# A minibinder on the strand edges of a cupin domain

The binder covers two strands of a cupin type-2 domain-containing protein from unclassified Nitrospirota, along with a short helix and nearby loops. The binder's fourth strand pairs with one of these strands, and its long N-terminal loop runs along the other. All structures here are computed models, and the binding outcomes are predictions drawn from them, not measurements.

Target sequence: MYRRLFNIKEILEKMPSQANRIVLFADEYTMASLWRLGPGEEIYPHQHPGSDDVWVVLKGEGEYWMEKDTSPCKLSEGMVALAPARHAHGVRNTGKESLVFVSMTAPQPADIEPVDGLANKAPKKK

Starting binder: SLPPFDPNVIQPLADALDAKTYREIDKIIEENADELERIAEENPDAKTIDDVLADPSLYLTVEVDGHTFHVFLLGGDYFAHLEGTNEVFLYDDR

This is the structural model for those sequences.
Amino acid sequence: MYRRLFNIKEILEKMPSQANRIVLFADEYTMASLWRLGPGEEIYPHQHPGSDDVWVVLKGEGEYWMEKDTSPCKLSEGMVALAPARHAHGVRNTGKESLVFVSMTAPQPADIEPVDGLANKAPKKK
Amino acid sequence: SLPPFDPNVIQPLADALDAKTYREIDKIIEENADELERIAEENPDAKTIDDVLADPSLYLTVEVDGHTFHVFLLGGDYFAHLEGTNEVFLYDDR
């Protein structure tokens, strides 16, 4: 039988110092993960060919990147971010504390394609 | 092509895995639970996942669907580390 209830606070306490992601579960429909990024860490911009990727932010803040639009949006506690299939997304933790969020990708398999040339680096300028 | 390594930039490689892989590792853990428990009991000084991953005698190495995982018991929970990444799978509460 699969586990169906997950206490994020308890799982965070077990999360290893070097891990950025713990996959909570995966089935033929959904993969769900707990993410923790330290200050300055980032998830490289990518897209999923056939899956939506939903992030629910539990703690902290960051810059959320989308395709072609080079203006990052603020992502912070209490927000939900949706990256529809084939839409690029990434994030950098711009705060001093951990950025913690849960991700859900559906349907499975999600696969992954990196998206180069987006605002995944250095200060933004006009 | 191989971009320059940057430890602050994470590629979410577990997203390339099939849910079948998650379930196959669950079966492997179930089949080896006694051995994993014995390894953990014999090595109480390993307190963190980092401690376990630094010593290959503390985990089982398994191949599933062309991927290598390090499987272990720590603090009452089972884990599978995807080799070459900072990504871990949780299989707690056996």
């Amino acid at each position: 039988m699969y586990r169906r209830l997950f206490n994020i606070k308890e799982i965070l306490e077990k999360m290893p110092s070097q891990a950025n992601r713990i996959v909570l579960f995966a089935d033929e429909y959904t993969m769900a993960s707990l993410w923790r990024l330290g200050p300055g860490e980032e998830i490289y911009p990518h897209q999923h060919p056939g899956s939506d990727d939903v992030w629910v932010v539990l703690k902290g803040e960051g810059e959320y990147w989308m395709e072609k639009d080079t203006s990052p949006c603020k992502l912070s506690e209490g927000m939900v971010a949706l990256a529809p299939a084939r839409h690029a997304h990434g994030v950098r933790n711009t705060g001093k504390e951990s950025l913690v969020f849960v991700s859900m990708t559906a349907p499975q398999p999600a696969d992954i394609e990196p998206v180069d040339g987006l605002a995944n680096k250095a200060p933004k300028k006009k | 092509s191989l971009p320059p390594f940057d430890p602050n930039v994470i590629q979410p490689l577990a997203d390339a895995l099939d849910a079948k892989t998650y379930r196959e590792i669950d079966k492997i853990i179930e089949e080896n639970a006694d051995e994993l428990e014995r390894i953990a009991e014999e090595n109480p000084d390993a307190k963190t996942i980092d401690d376990v991953l630094a010593d290959p005698s503390l985990y089982l190495t398994v191949e599933v669907d062309g991927h290598t995982f390090h499987v272990f018991l720590l603090g009452g929970d089972y884990f599978a580390h995807l080799e070459g990444t900072n990504e871990v799978f949780l299989y707690d509460d056996r």

Every mutation is in the binder, and each mutant is built on the best design so far.

## The N-terminal loop and strand 4

We begin with L17W and L90M. In the loop, L17 only grazes the target's M31; in strand 4, L90 rests on the target's I11 and I22 and makes a backbone hydrogen bond with V23. Against the starting design, the pair likely loses on binding. M90 keeps those contacts, but W17 finds no steady partner and the binder shifts on the target. The bulky tryptophan may be responsible, though it is not tested alone.

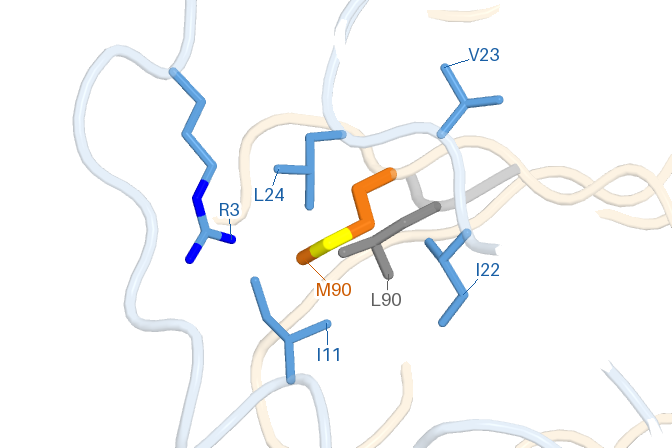
L90M near the target's I11, I22 and V23, with the old side chain gray, the new one orange and target residues blue. Throughout, dashed lines are the polar contacts of just the one model drawn; the text follows the consensus of the predictions, so the two can differ.

L13Q replaces a loop leucine that has no steady target contact. The predicted interaction benefits, and this becomes the best design so far. Q13 merely brushes the target's R21, so the contacts do not explain the gain; a polar side chain may simply suit this spot.

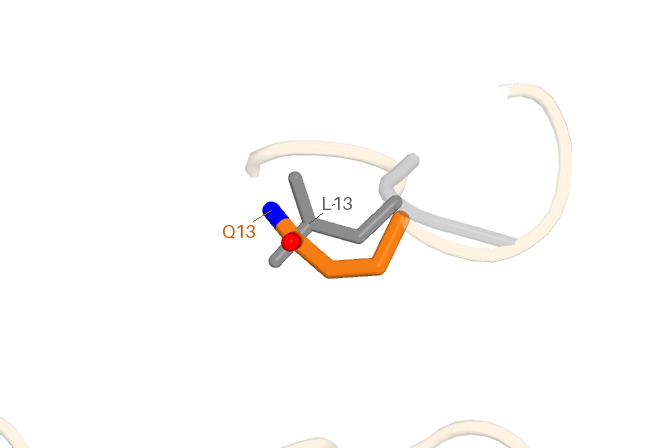
L13Q, with no target residue close enough to draw.

D15N alters a loop aspartate that forms a salt bridge with the target's R21, lies against H48 and I112, and bonds to D111 through the backbone. The predicted verdict is strongly destabilizing for binding. N15 holds none of these contacts. Asparagine is nearly the same shape, which suggests that the charge helps hold the loop down.

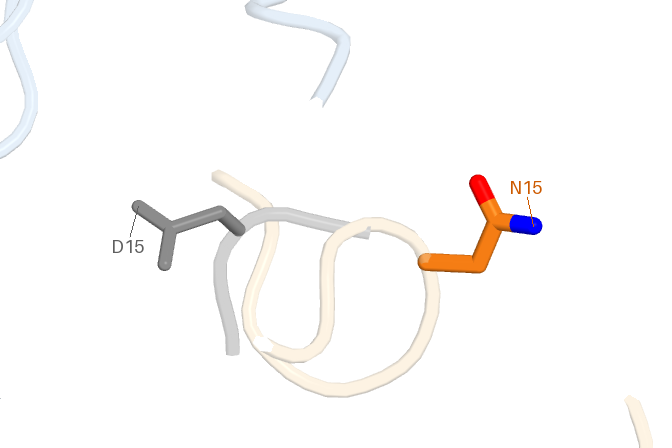
D15N, with the old binder laid onto the new pose and no target residue close enough to draw.

F89R changes a strand 4 residue lying on the target's V23. The mutant shows far poorer predicted binding. R89 still reaches V23, but the binder's D15 lets go of the target's H48 and D111. A charged, flexible side chain is probably a poor substitute for a ring against valine.

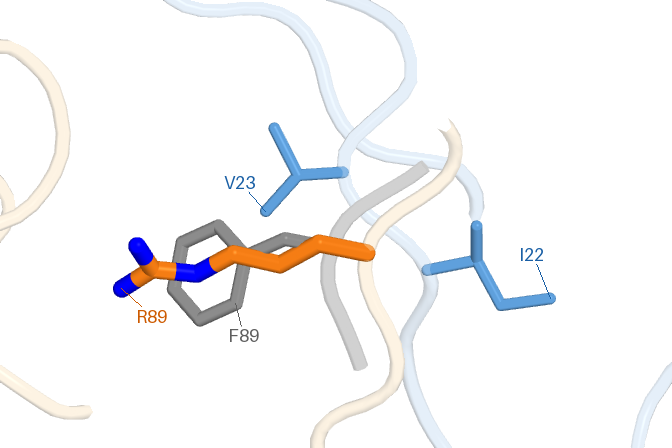
F89R beside the target's I22 and V23.

Next come N8Y and L90T. N8 makes a backbone bond with the target's E42, and L90 now sits against the target's F6 and I11. Relative to the best design so far, the pair makes the modelled interaction much weaker. Y8 adds packing on the target's G40 and E41, while T90 gains a hydrogen bond to the V23 backbone but leaves F6 and I11. That lost hydrophobic cover is a plausible cause, though either mutation could contribute.

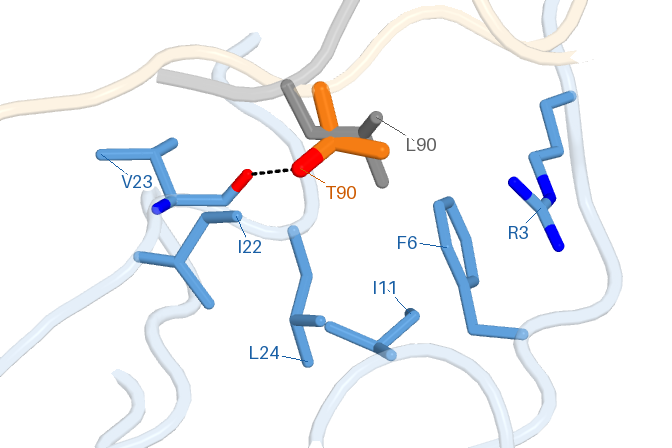
L90T near the target's F6, I11 and V23.

V9S swaps a loop valine that leans on the target's E42 and Y44. The model suggests a much worse binder. S9 keeps both contacts and adds a hydrogen bond to E42, yet the binder's D6 comes close to that same acidic residue and D15 loses its salt bridge. Valine's branched side chain may help keep the loop extended.

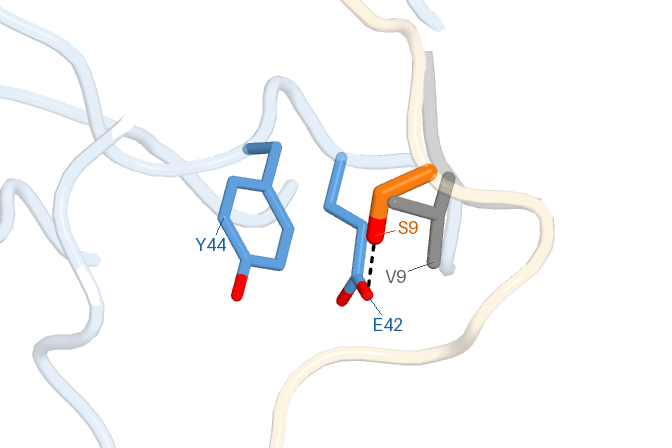
V9S beside the target's E42 and Y44.

E87P and L90I both fall in strand 4, where E87 forms a salt bridge with the target's R21 and L90 covers F6 and I11. Against the best design so far, this mutant likely loses heavily on binding. P87 hardly reaches R21, and I90 trades F6 for I22 and L24. Proline removes the charge and fits strands poorly, making it the likelier culprit.

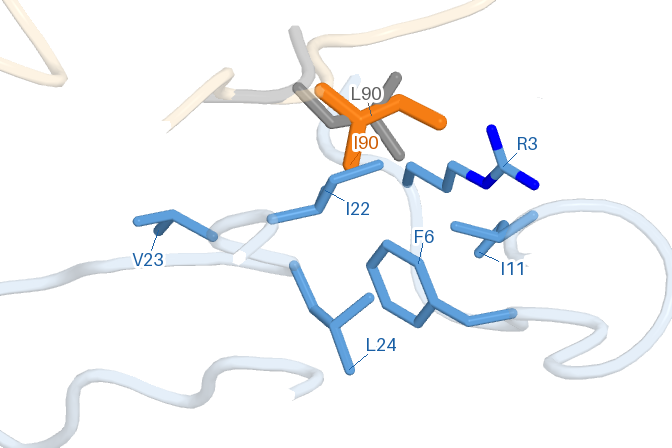
L90I among the target's F6, I11, I22 and L24.

## The loop beside the target's R21 and Y44

D15W puts a large ring in place of the aspartate that meets the target's R21, H48, D111 and I112. The predicted interaction suffers badly. W15 only skims the target's M31 and A110, and the binder's N86 loses its hydrogen bonds to the target's N20. Bulk apparently cannot replace the salt bridge.

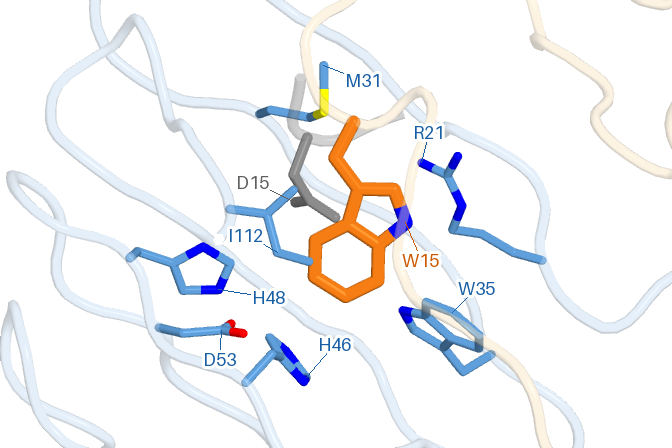
D15W with the target's R21, M31, H48 and I112.

D15E lengthens the same R21 partner by one methylene. The computed effect is strongly destabilizing for binding. E15 keeps the charge but makes no steady target contact, so the site seems to need aspartate's short reach too.

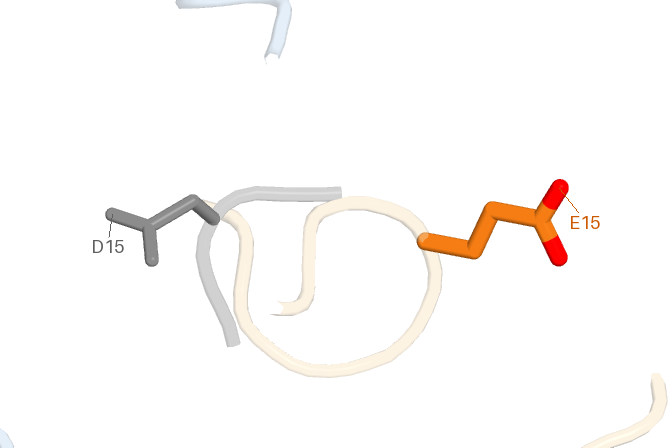
D15E, with the old binder overlaid on the new pose and no target residue near enough to show.

Q11R and Y22R replace a loop residue on the target's Y44 and a helix 1 residue on the target's A26. The mutant shows better predicted binding, and both mutations are carried forward. Each arginine keeps the old partner, while the binder's I10 gains packing on the target's A19, L37 and I43. A better-seated loop may explain the gain, but we cannot assign it to either arginine.

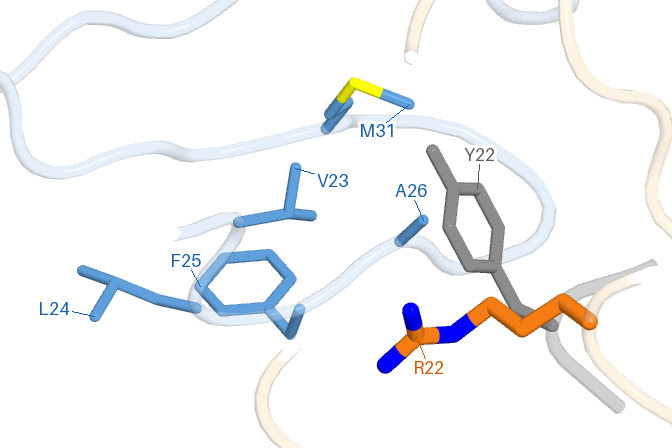
Y22R near the target's L24, F25 and A26.

P7R and R11F change loop residues resting on the target's Q18 and Y44, respectively. Relative to the best design so far, they make the predicted interaction weaker. F11 extends its packing to the target's I112, E113 and P114, but R7 only brushes Q18 and A19, and the binder's I10 slips off the target's L37 and I43. The ring's new contacts may not repay that loss.

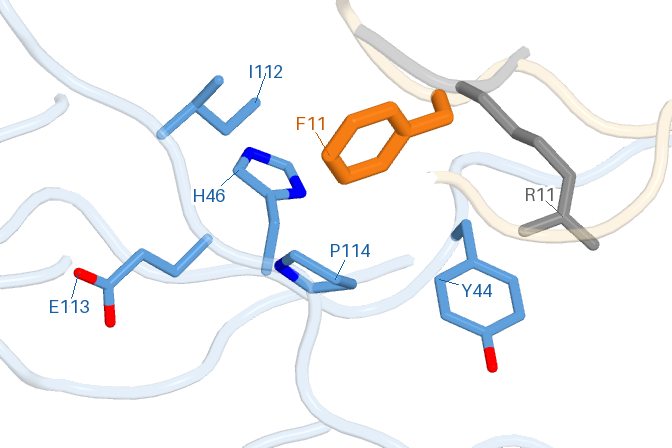
R11F with the target's Y44, I112, E113 and P114.

## Strand 4 and helix 2

V88T changes a strand 4 residue whose backbone pairs with the target's R21 and V23. By the prediction this is probably a better binder, and it becomes the best design so far. T88 keeps the same bonds, as suits another β-branched residue. Elsewhere, the binder's N8 gains a hydrogen bond to the target's Q18 and its I49 reaches the target's I22, while its D50 releases the target's S17. Any benefit seems indirect.

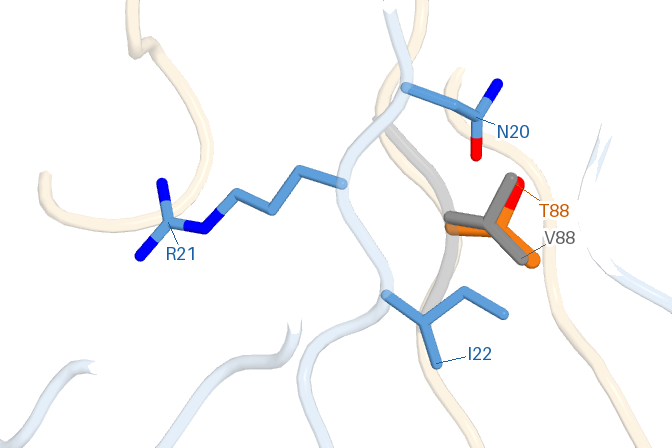
V88T beside the target's N20, R21 and I22.

I49V and E87D each shorten a side chain. In helix 2, I49 lies on the target's P16 and I22 and bonds to the K14 backbone; E87 pairs with the target's R21. Against the best design so far, the two likely lose on binding. D87 keeps the salt bridge, whereas V49 no longer reaches I22, which may be the cost.

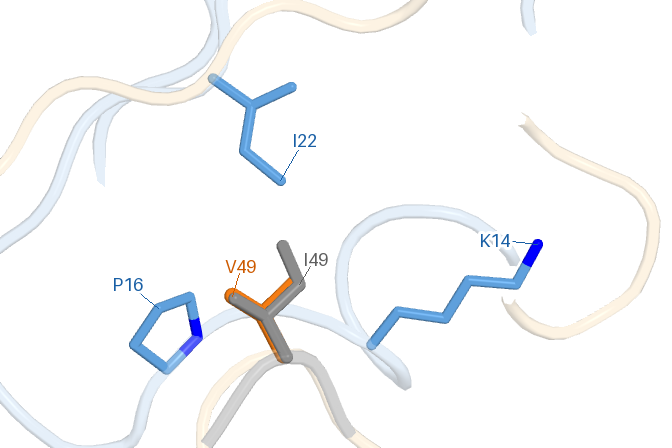
I49V near the target's K14, P16 and I22.

D15Y and I49L replace a partner of the target's R21 and the residue covering its P16 and I22. The modelled interaction suffers. L49 keeps the isoleucine's contacts and adds packing on the target's K14, but Y15 has no steady contact. The other mutations at 15 point to the tyrosine.

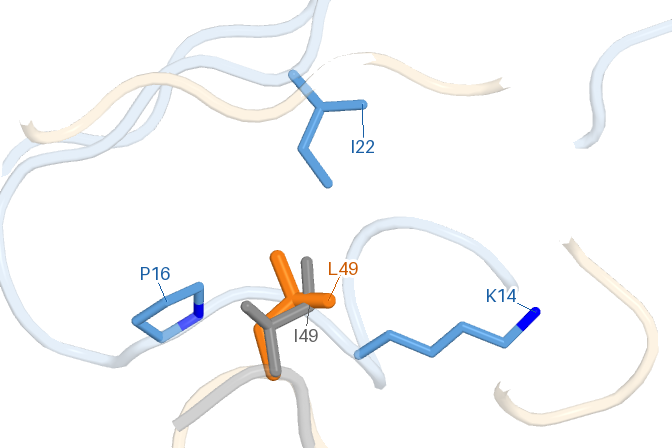
I49L near the target's K14, P16 and I22.

## The loop and the patch around the target's K14

D15E is now made in the current design, where the aspartate meets the target's R21, H48 and I112. The prediction is that it destabilizes binding. E15 again has no steady contact, supporting the idea that length matters here.

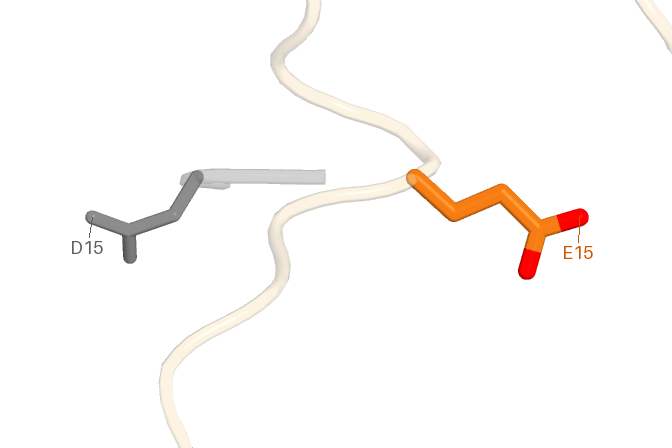
D15E, with the old binder superposed on the new pose and no target residue within drawing range.

A16Q and L90M change a loop alanine that grazes the target's D111 and I112, and the leucine now lying on its F6 and L24. The mutant shows essentially unchanged predicted binding and is not kept. Q16 settles against I112, and M90 covers the target's I11, I22 and L24. Methionine seems able to fill this hydrophobic patch, which adds to the suspicion of L17W earlier.

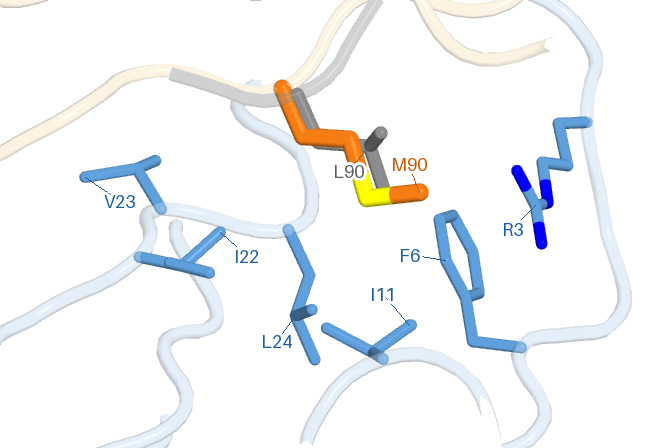
L90M among the target's F6, I11, I22 and L24.

T48A trims a loop residue touching the target's K14. It makes the predicted interaction neither stronger nor weaker, and threonine stays. A48 still touches K14, so the hydroxyl appears dispensable.

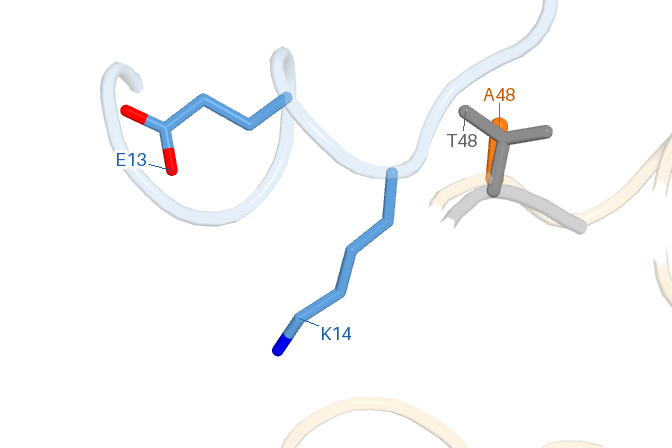
T48A beside the target's E13 and K14.

V9A and D15E alter the valine on the target's Y44 and the aspartate paired with its R21. The model points to a worse binder. A9 touches the target's E42 and Y44, but E15 loses its contacts, and the binder's I10 comes away from the target's N20 and L37. D15E alone is already unfavorable, so the alanine's share is unclear.

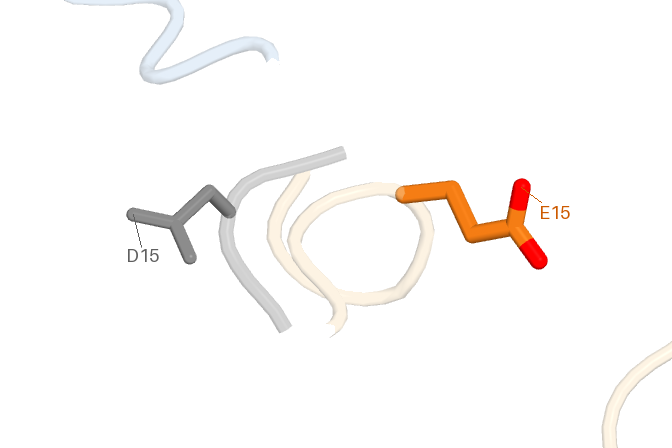
D15E in the double mutant, with the old binder laid onto the new pose and no target residue close enough to draw.

D77E lengthens a strand 3 aspartate that forms salt bridges with the target's R3 and K14. Against the best design so far, it likely ties on binding, and aspartate stays. E77 keeps both bridges, perhaps because these long, flexible partners can adjust.

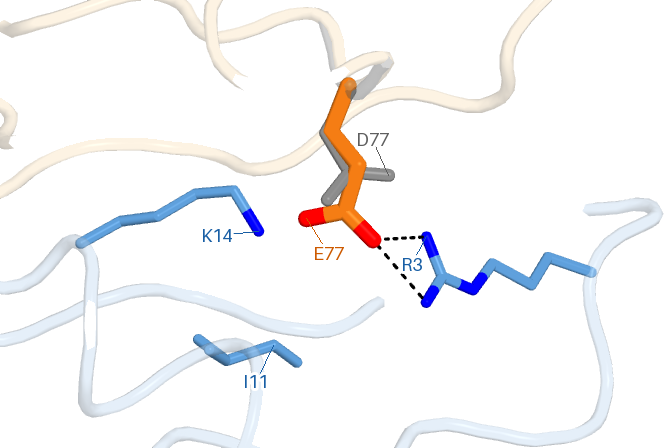
D77E with the target's R3, I11 and K14.

## The whole interface

The best design overall carries Q11R, L13Q, Y22R and V88T. It is predicted to bind far better than the starting design, with a confidently modelled interface.

Final binder: SLPPFDPNVIRPQADALDAKTRREIDKIIEENADELERIAEENPDAKTIDDVLADPSLYLTVEVDGHTFHVFLLGGDYFAHLEGTNETFLYDDR

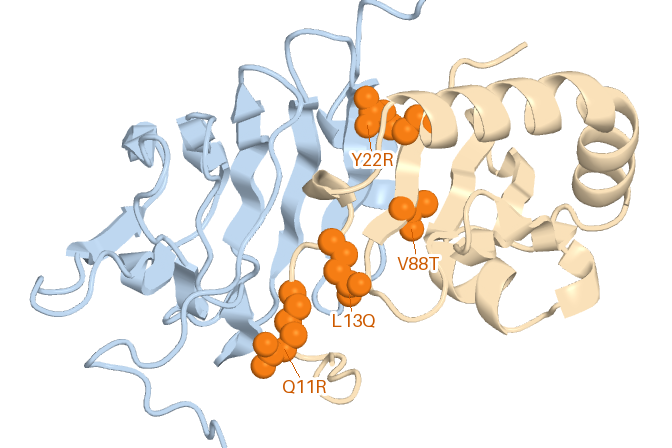
The final complex, with the target pale blue, the binder pale orange and side chains that differ from the start as orange spheres.

The predictions favor a binder that pairs its backbone with both target strands: positions 8 and 10 along the target's E42 and Y44, and positions 86, 88 and 90 along its R21 and V23. In the binder's loop, I10 and P12 supply hydrophobic packing around the target's W35 and I43, and valine fares better than serine at 9. The clearest preference is aspartate at 15, facing the target's R21; asparagine, glutamate and aromatic residues all lose that contact.

Elsewhere on the binder, the models favor an acid at 87, phenylalanine at 89, threonine at 88 and glutamine at 13, with arginines at 11 and 22 supported only as a pair. Hydrophobic side chains long enough to reach the target appear to suit 49 and 90, while 77 takes either acid and 48 tolerates alanine. Avoid disturbing D15 or placing arginine at 89, be wary of proline in strand 4, and distrust a new local contact that comes with a loosened N-terminal loop.